# Designing an antibody Fv against a NifU-like protein

Target, NifU-like protein: MQYTEKVMEHFMNPHNVGVIENPSGYGKVGNPSCGDIMEIFIKVEDNIITDVKFRTFGCASAIASSSVSTELIMGKTVDEALALTNKKVVEALGGLPPVKMHCSVLAEEAIKLAIEDYLSKKDKKEEK

Starting Fv, numbered sequentially along each chain: VH: QVQLQQWGAGLLKPSETLSLTCAVYGGSFSDYLWSWIRQPPGKGLEWIGEILDDGYTNYNPSLKSRVTMSVDTSKNQFSLKVSSVTAADTAVYFCARTAYFLGGPDVWGKGTTVTVSS VL: QSVLTQPPSASGTPGQRVSISCSGSSSNLGSGDVWWYQQLPGTAPKLLIFFDSFRPSGVPDRFSGSKSGTSASLAISGLRSEDEADYYCAAWDSSLSARVFGTGTKVTVL

A model of the two together, with the target as the first chain:
């Protein structure tokens, strides 16, 4: 199984590893098919994602997908981040082995869950 | 360096509950996935399950109905309970750490021998 | 009934190359990665290989791993008496939704 230079860079030196205390939004996805666990934490200010952290327990492709996805959404609006697709994650990595394509889907799902968590919390504050 | 120290009762009767604890020294508790794996005498390894610092668990479905794992983040400890034990639960039980970039258990405790009498 | 099958034993003389196979299926090795563990007598397993072929820091490069299709292999080059141990492959199995370990191979150094 061969990984691109971009996958290897993000796997060996992942960006934005960690957690955010009291995040604006939090997403966690597990996949029983591959055993991966992926967590995404976001901080949102004025509709802009100002900080992103992740923890991923999985294969090299899962770690790289998480790492590059945090870079793709950093500084973006909530709507721009919500539009992130697994295809864009794979493109940013220069490709993934066919058997590992699900890792990019998991990253997309984790980000969507984090944003949905943020929007749910924001809606409750606006009701007040 | 990270070290895992484990303890618990080593001799049980059938139907009792196995209870083991693993303490983590020399490293962060929150950055890792924590696991229990067992090895019956003269046999191979069986994964029991894993837990995160927030209490999220993933159990081997073959054992899920009898297994509970928990964390105590104030003490950097995680625990295993296996209810309704039988002779088939006789094994050496290991706690282990999974670093996120390794994807599998990398640091193991020394093991606790558990014998279920007949 | 292990889903990862290994030969029960392998042997060699000092300096030889020994290979250990791990046979799986599309639900484990065919769709995911392999890990290899060394277990010296009376001790806990030690991680030798992760993600098919990578070595953790401190593992000598005479240990190498490969995977093709539903089969994986661990090779020990320059066999030494200290390599006498049990070796286990491991993988995630999607059908069982569990981490699974191979049946184990006892390596004997003659």
């Amino acid at each position: 199984m061969q990984y691109t230079e971009k996958v290897m860079e993000h796997f060996m030196n992942p960006h934005n590893v960690g957690v955010i205390e009291n995040p604006s939004g939090y997403g966690k996805v597990g996949n029983p098919s591959c055993g991966d666990i992926m967590e995404i934490f976001i901080k949102v200010e004025d509709n802009i994602i100002t900080d992103v952290k992740f923890r991923t327990f999985g294969c090299a492709s899962a770690i790289a997908s998480s790492s590059v996805s945090t870079e793709l959404i950093m500084g973006k609006t909530v709507d721009e981040a919500l539009a992130l697709t697994n295809k864009k994650v794979v493109e940013a990595l220069g490709g993934l082995p066919p058997v590992k394509m699900h890792c990019s889907v998991l990253a997309e799902e984790a980000i969507k869950l984090a944003i949905e968590d943020y929007l749910s919390k924001k809606d409750k504050k606006e009701e007040k | 360096q990270v070290q895992l120290q484990q303890w618990g009762a080593g001799l049980l009767k059938p139907s009792e509950t196995l209870s083991l604890t693993c303490a983590v020294y020399g490293g962060s508790f929150s950055d890792y996935l924590w696991s229990w794996i067992r090895q019956p005498p003269g046999k191979g390894l069986e994964w029991i399950g894993e837990i995160l610092d927030d209490g999220y668990t993933n159990y081997n479905p073959s054992l899920k109905s009898r297994v509970t794992m928990s964390v105590d983040t104030s003490k950097n400890q995680f625990s295993l309970k296996v209810s309704s034990v039988t002779a088939a639960d006789t094994a050496v039980y290991f706690c282990a750490r999974t670093a996120y970039f390794l994807g599998g258990p990398d640091v193991w405790g020394k093991g606790t021998t558990v014998t279920v009498s007949s | 009934q292990s889903v990862l099958t290994q030969p029960p034993s392998a042997s060699g003389t000092p300096g030889q190359r020994v290979s250990i196979s791990c046979s799986g299926s599309s639900s484990n090795l065919g769709s995911g990665d392999v890990w290899w563990y060394q277990q010296l007598p009376g001790t806990a397993p030690k991680l030798l290989i992760f993600f098919d072929s990578f070595r953790p820091s401190g593992v000598p490069d005479r240990f190498s791993g490969s995977k093709s299709g539903t089969s994986a292999s661990l090779a020990i080059s320059g066999l030494r008496s200290e390599d006498e141990a049990d070796y286990y492959c491991a993988a995630w199995d999607s059908s069982l939704s569990a981490r699974v370990f191979g049946t184990g191979t006892k390596v004997t150094v003659l």

All structures and binding outcomes here are computed predictions, not measurements.

## 1. Light-chain F51H

Light-chain F51, in CDR-L2, lies against target F11, G58, C59, A60 and I63. With histidine in its place, predicted affinity rises, and the mutation is kept.

The histidine contacts only target F11 and C59, but other residues become more involved. Heavy-chain F101 now meets target F11, while light-chain D33 touches target C59 and hydrogen-bonds to the backbone of target A60. A smaller, polar ring may suit this partly polar site and let its neighbors settle closer.

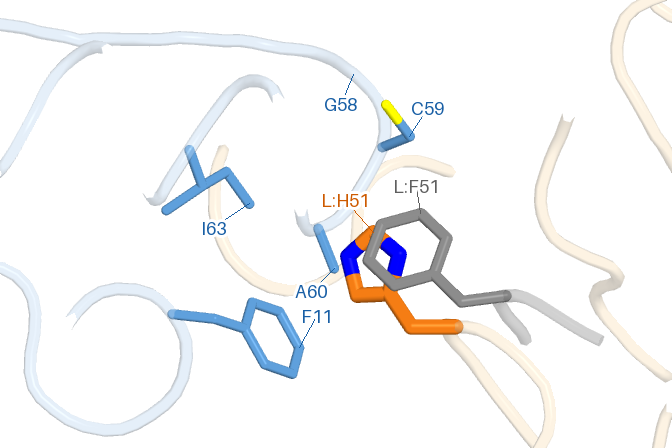
Light-chain F51H, with the old side chain in gray, the new one in orange, and target F11, G58, C59, A60 and I63 in blue. In every panel, a dashed line is a polar contact in that particular model; a bond that most other predictions lack is treated as absent in the text.

## 2. Light-chain G32S

This mutation adds a small hydroxyl side chain in CDR-L1, where light-chain G32 only grazes target K100. The mutant ranks higher and becomes the best design so far.

Serine makes the same marginal contact, so the contacts do not explain the gain. Replacing a flexible glycine may steady the loop.

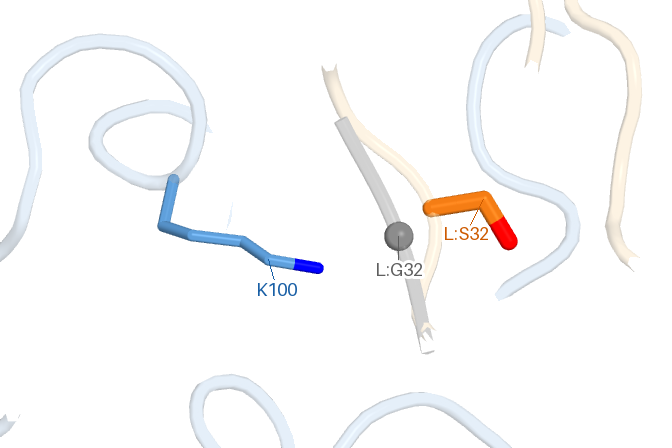
Light-chain G32S beside target K100.

## 3. Heavy-chain S30F

Heavy-chain S30, in CDR-H1, hydrogen-bonds through its backbone to target R55. Substituting a bulky phenylalanine leaves predicted affinity about the same, and serine stays.

The hydrogen bond gives way to a glancing contact with target R55. The ring apparently finds no surface to bury itself against.

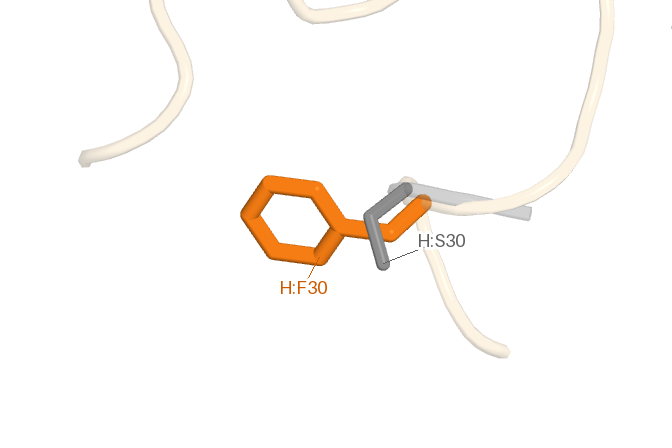
Heavy-chain S30F, with no target residue near enough to be drawn.

## 4. Light-chain F54W

In CDR-L2, light-chain F54 rests on a hydrophobic helical patch formed by target M8, F11 and M12. When it is enlarged to tryptophan, predicted affinity falls, so phenylalanine is retained.

Tryptophan reaches the same residues. The contacts give no clear cause, though the wider ring may fit the patch less comfortably.

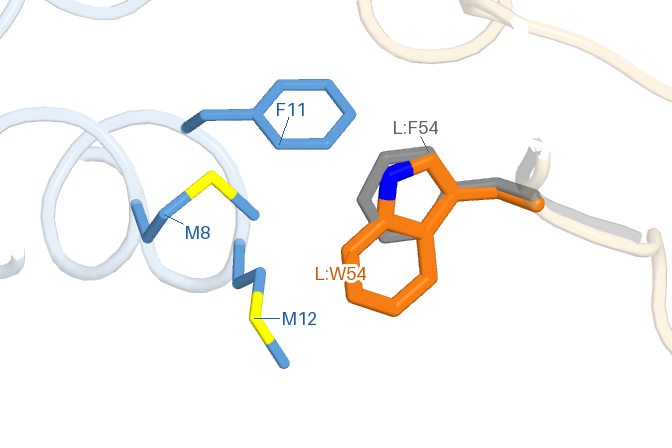
Light-chain F54W with target M8, F11 and M12.

## 5. Light-chain H51M

In the best design so far, light-chain H51 touches target F11, C59 and A60. A mutant with flexible, nonpolar methionine here is less likely to bind, by the model, and is set aside.

Methionine keeps those contacts. However, light-chain D33 loses its hold on target C59 and the A60 backbone, and hydrogen-bonds to target Y3 instead. Histidine may therefore matter partly for how it positions the surrounding interface.

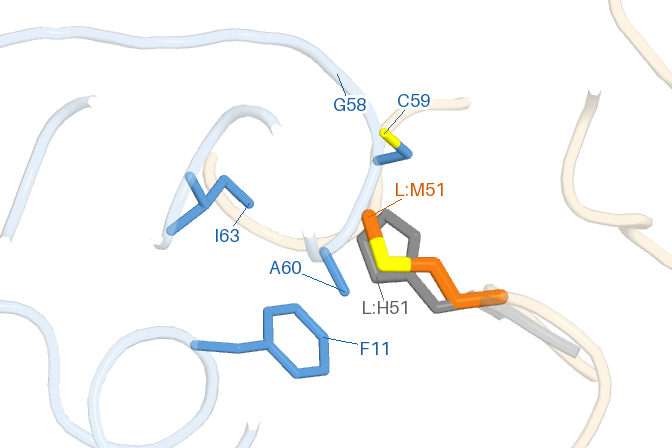
Light-chain H51M among target F11, G58, C59, A60 and I63.

## 6. Heavy-chain A99N

Heavy-chain A99, in CDR-H3, just brushes target F57. Changing it to the larger, polar asparagine raises predicted affinity, and the mutation is carried forward.

Contact with target F57 remains faint and does not account for the result. An effect of the amide on the loop's shape is one possibility.

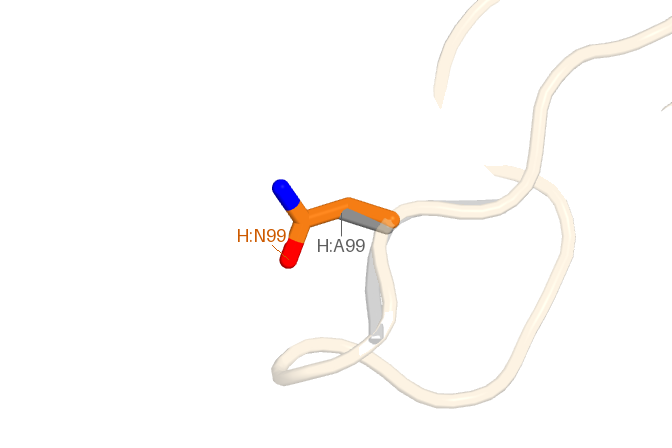
Heavy-chain A99N, with no target residue within drawing distance.

## 7. Heavy-chain Y56N

Asparagine replaces heavy-chain Y56, a CDR-H2 residue that lies across K28 and I37 on the target's strands. Predicted affinity falls sharply, and tyrosine stays.

The shorter side chain still meets target K28 but no longer reaches I37. The broad tyrosine ring probably serves to cover both the isoleucine and the hydrocarbon stem of the lysine, which a small amide cannot do.

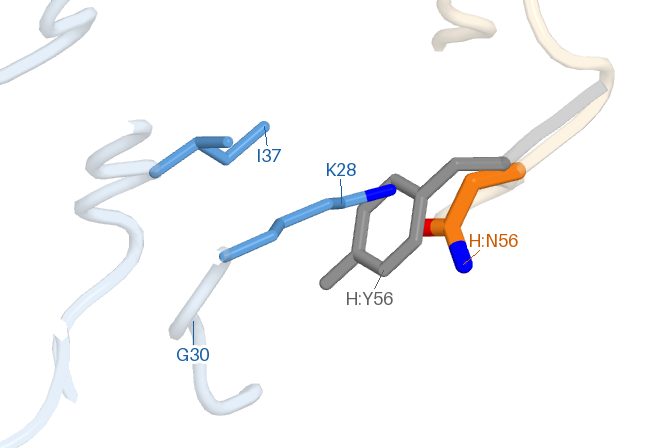
Heavy-chain Y56N with target K28, G30 and I37.

## 8. Light-chain W92Y

Light-chain W92, in CDR-L3, sits against target P32, C34 and G35 and hydrogen-bonds to the backbone of target P32 and S33. The tyrosine mutant ranks about level with the best design so far, which keeps tryptophan.

Tyrosine preserves the packing and the bond to target P32, and touches S33 without bonding to it. Light-chain R99 also gains a hydrogen bond to the backbone of target G35. Either aromatic side chain seems able to offer this loop a flat face and a hydrogen-bond donor.

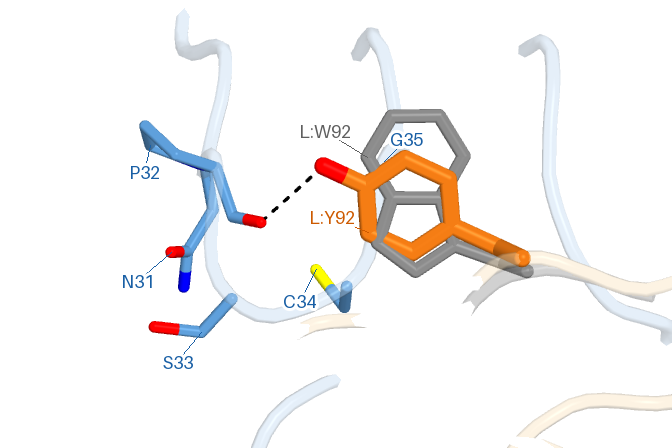
Light-chain W92Y alongside target N31, P32, S33, C34 and G35.

## 9. Heavy-chain Y100D

Heavy-chain Y100, in CDR-H3, contacts target P14, V17 and F57. Exchanging its ring for a short, negatively charged aspartate gives a mutant that ranks higher and becomes the best design so far.

Aspartate leaves target P14 and V17, stays against F57 and now meets R55. Attraction to the positively charged arginine plausibly outweighs the lost hydrophobic contact, although no salt bridge is modelled.

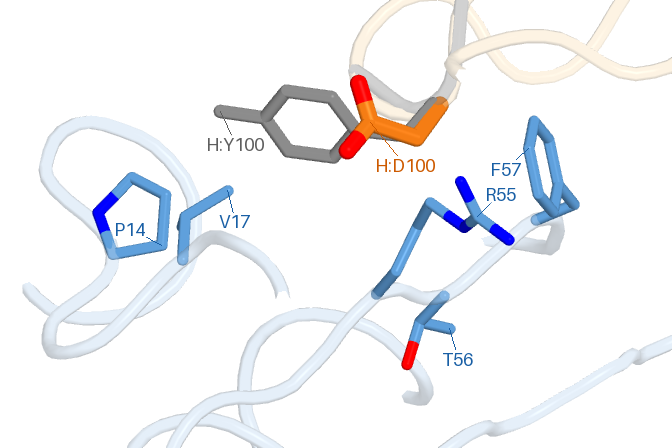
Heavy-chain Y100D with target P14, V17, R55, T56 and F57.

## 10. Light-chain H51Q

Glutamine, polar but without a ring, replaces light-chain H51 next to target F11, C59 and A60. Predicted affinity falls, and histidine is retained.

Glutamine touches target F11 and C59 and forms hydrogen bonds to the backbone of target G58 and A60. New hydrogen bonds do not guarantee a gain. Here they may fail to repay the loss of the ring and the cost of ordering a flexible side chain.

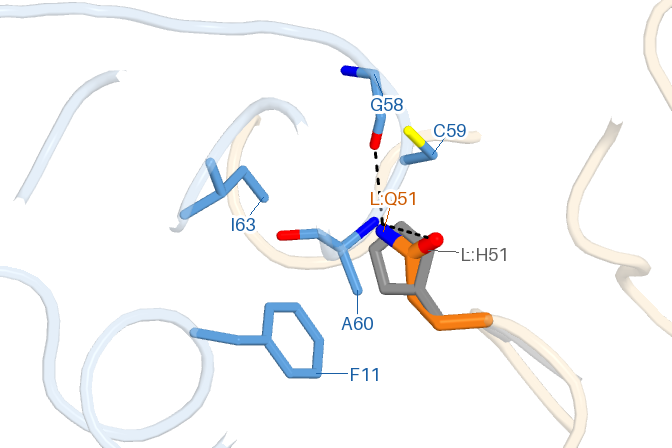
Light-chain H51Q near target F11, G58, C59, A60 and I63.

## 11. Light-chain H51V

This mutation puts a short, branched valine where light-chain H51 meets target F11, C59 and A60. The mutant ranks far lower and is discarded.

The model cannot place it on the target with confidence, so there are no contacts to interpret. Valine may be too short for the site, and it lacks histidine's flatness and polarity.

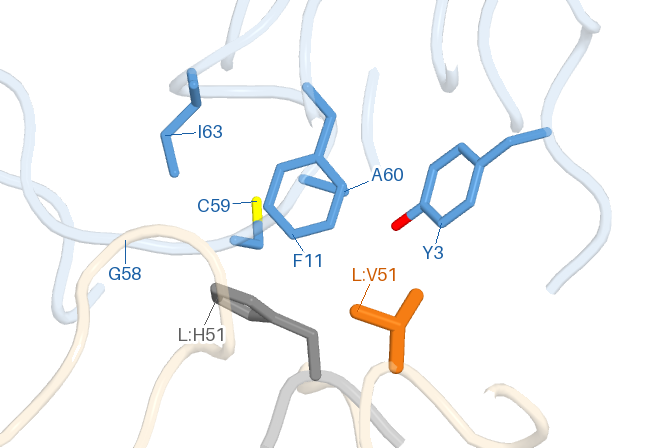
Light-chain H51V with target Y3, F11, G58, C59, A60 and I63.

## 12. Heavy-chain L52V

Heavy-chain L52, in CDR-H2, leans on target F57. Shortening it to valine makes the design less likely to bind, by the model, so leucine stays.

Valine loses target F57 and only skims R55. Heavy-chain D31 gains a salt bridge to target R55, but this apparently does not make up for leucine's reach to the aromatic ring.

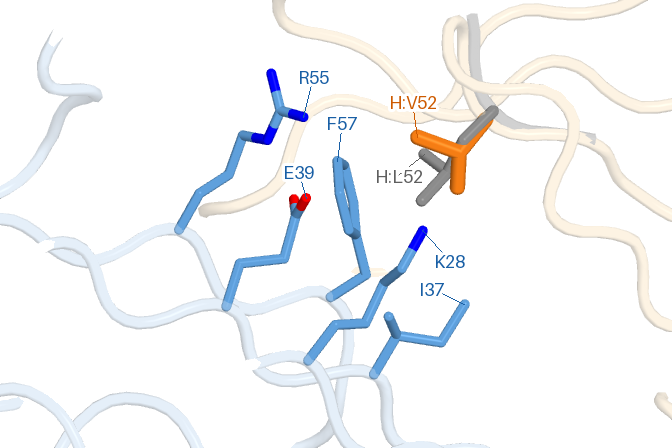
Heavy-chain L52V with target K28, I37, E39, R55 and F57.

## 13. Heavy-chain F101I

In CDR-H3, heavy-chain F101 presses against target F11. With isoleucine, also hydrophobic but branched, predicted affinity falls steeply, and phenylalanine is kept.

Isoleucine makes only slight contact with target F11, P14 and I63. The position seems to depend on the length and flat face of an aromatic side chain meeting another ring.

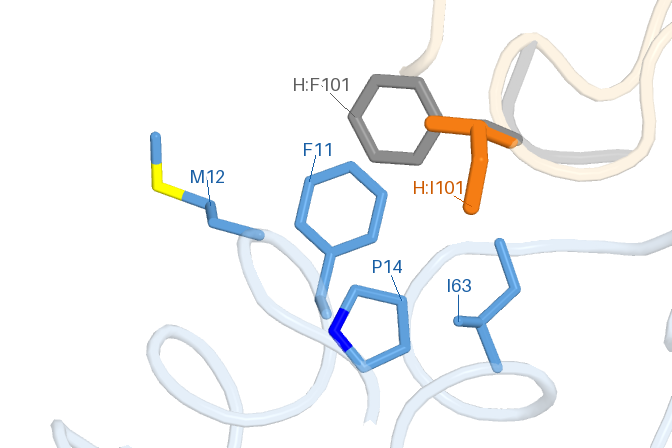
Heavy-chain F101I near target F11, M12, P14 and I63.

## 14. Light-chain W92L

In the best design so far, light-chain W92 covers target P32, C34 and G35 and hydrogen-bonds to the P32 backbone. The leucine mutant ranks lower and is not adopted.

Leucine touches target C34 and D36 but loses P32 and G35. Elsewhere, light-chain W35 gains contact with target G58, and light-chain H51 bonds to the backbone of target A60. Since tyrosine is tolerated at this position, the likely deficit is a ring that can also donate a hydrogen bond, though this mutant cannot separate those two features.

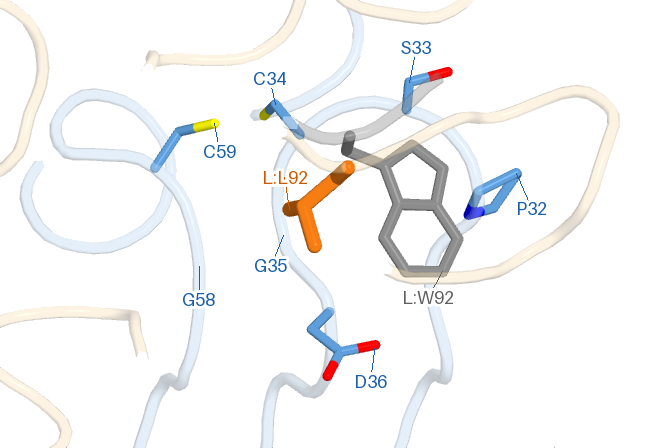
Light-chain W92L with target P32 through D36, G58 and C59.

## 15. Light-chain H51L

Light-chain H51, in contact with target F11, C59 and A60, becomes leucine, which is similar in size but nonpolar. By the model, this mutant is far less likely to bind, and histidine stays.

No reliable bound arrangement emerges. Taken with the valine mutant, the result suggests that shape and polarity matter here beyond simply filling the space.

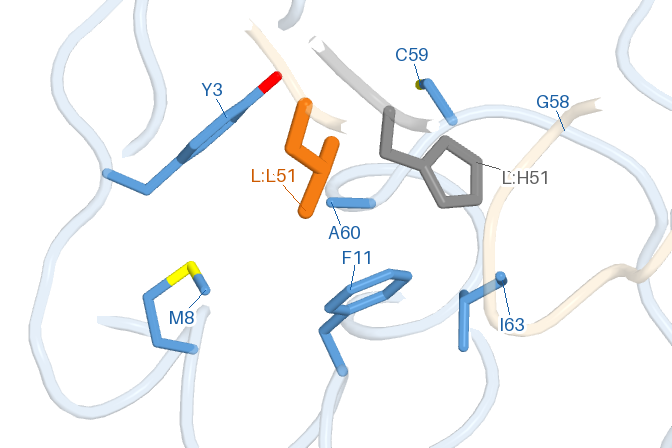
Light-chain H51L with target Y3, M8, F11, G58, C59, A60 and I63.

## 16. Light-chain H51F

This mutation restores the starting phenylalanine where light-chain H51 touches target F11, C59 and A60. Predicted affinity falls a long way, and histidine is retained.

Phenylalanine adds target G58 and I63 to those contacts, while heavy-chain F101 shifts from target F11 to P14. This mirrors the first mutant and suggests that the larger ring keeps heavy-chain F101 from its aromatic partner. A residue can touch more of the target at the expense of the interface as a whole.

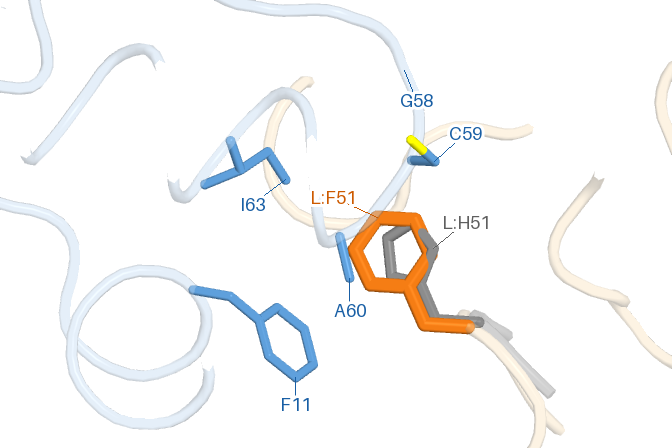
Light-chain H51F among target F11, G58, C59, A60 and I63.

## The final design and what the predictions favor

The best design overall carries light-chain G32S and F51H with heavy-chain A99N and Y100D. It ranks far higher than the starting Fv, and its interface is predicted with confidence.

Final sequence: VH: QVQLQQWGAGLLKPSETLSLTCAVYGGSFSDYLWSWIRQPPGKGLEWIGEILDDGYTNYNPSLKSRVTMSVDTSKNQFSLKVSSVTAADTAVYFCARTNDFLGGPDVWGKGTTVTVSS VL: QSVLTQPPSASGTPGQRVSISCSGSSSNLGSSDVWWYQQLPGTAPKLLIFHDSFRPSGVPDRFSGSKSGTSASLAISGLRSEDEADYYCAAWDSSLSARVFGTGTKVTVL

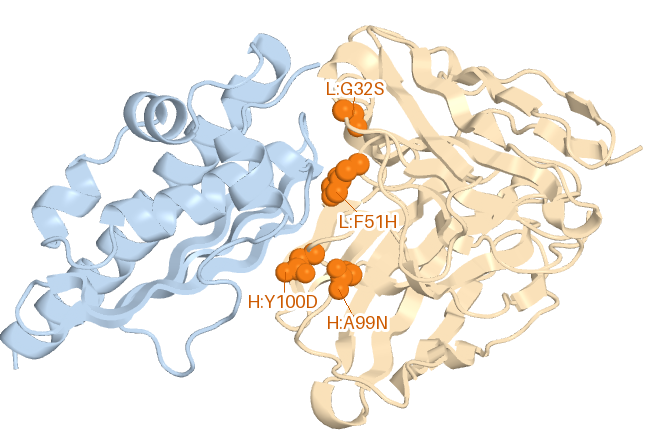
The whole final complex, with the target in pale blue, the binder in pale orange, and side chains that differ from the start as orange spheres.

Around target F11, C59 and A60, the predictions favor a compact, polar ring at light-chain position 51. Histidine ranks above methionine and glutamine, and far above valine, leucine and, in the final background, phenylalanine. They also favor phenylalanine at heavy-chain 101 and light-chain 54, both against target F11. Light-chain D33, never mutated, adds a hydrogen bond to the target's A60 backbone and a salt bridge to target K100.

On the target's strands, the model prefers side chains with enough reach to cover hydrophobic residues: tyrosine at heavy-chain 56 for target I37, and leucine at heavy-chain 52 for target F57. Near target R55, it prefers aspartate to tyrosine at heavy-chain 100. Along target P32 to G35, it favors an aromatic hydrogen-bond donor at light-chain 92, either tryptophan or tyrosine. Serine at light-chain 32 and asparagine at heavy-chain 99 help from the margins, for reasons the contacts leave open.

The predictions argue against replacing histidine at light-chain 51, enlarging light-chain F54, shortening heavy-chain L52 or Y56, and exchanging the rings of heavy-chain F101 or light-chain W92 for aliphatic side chains.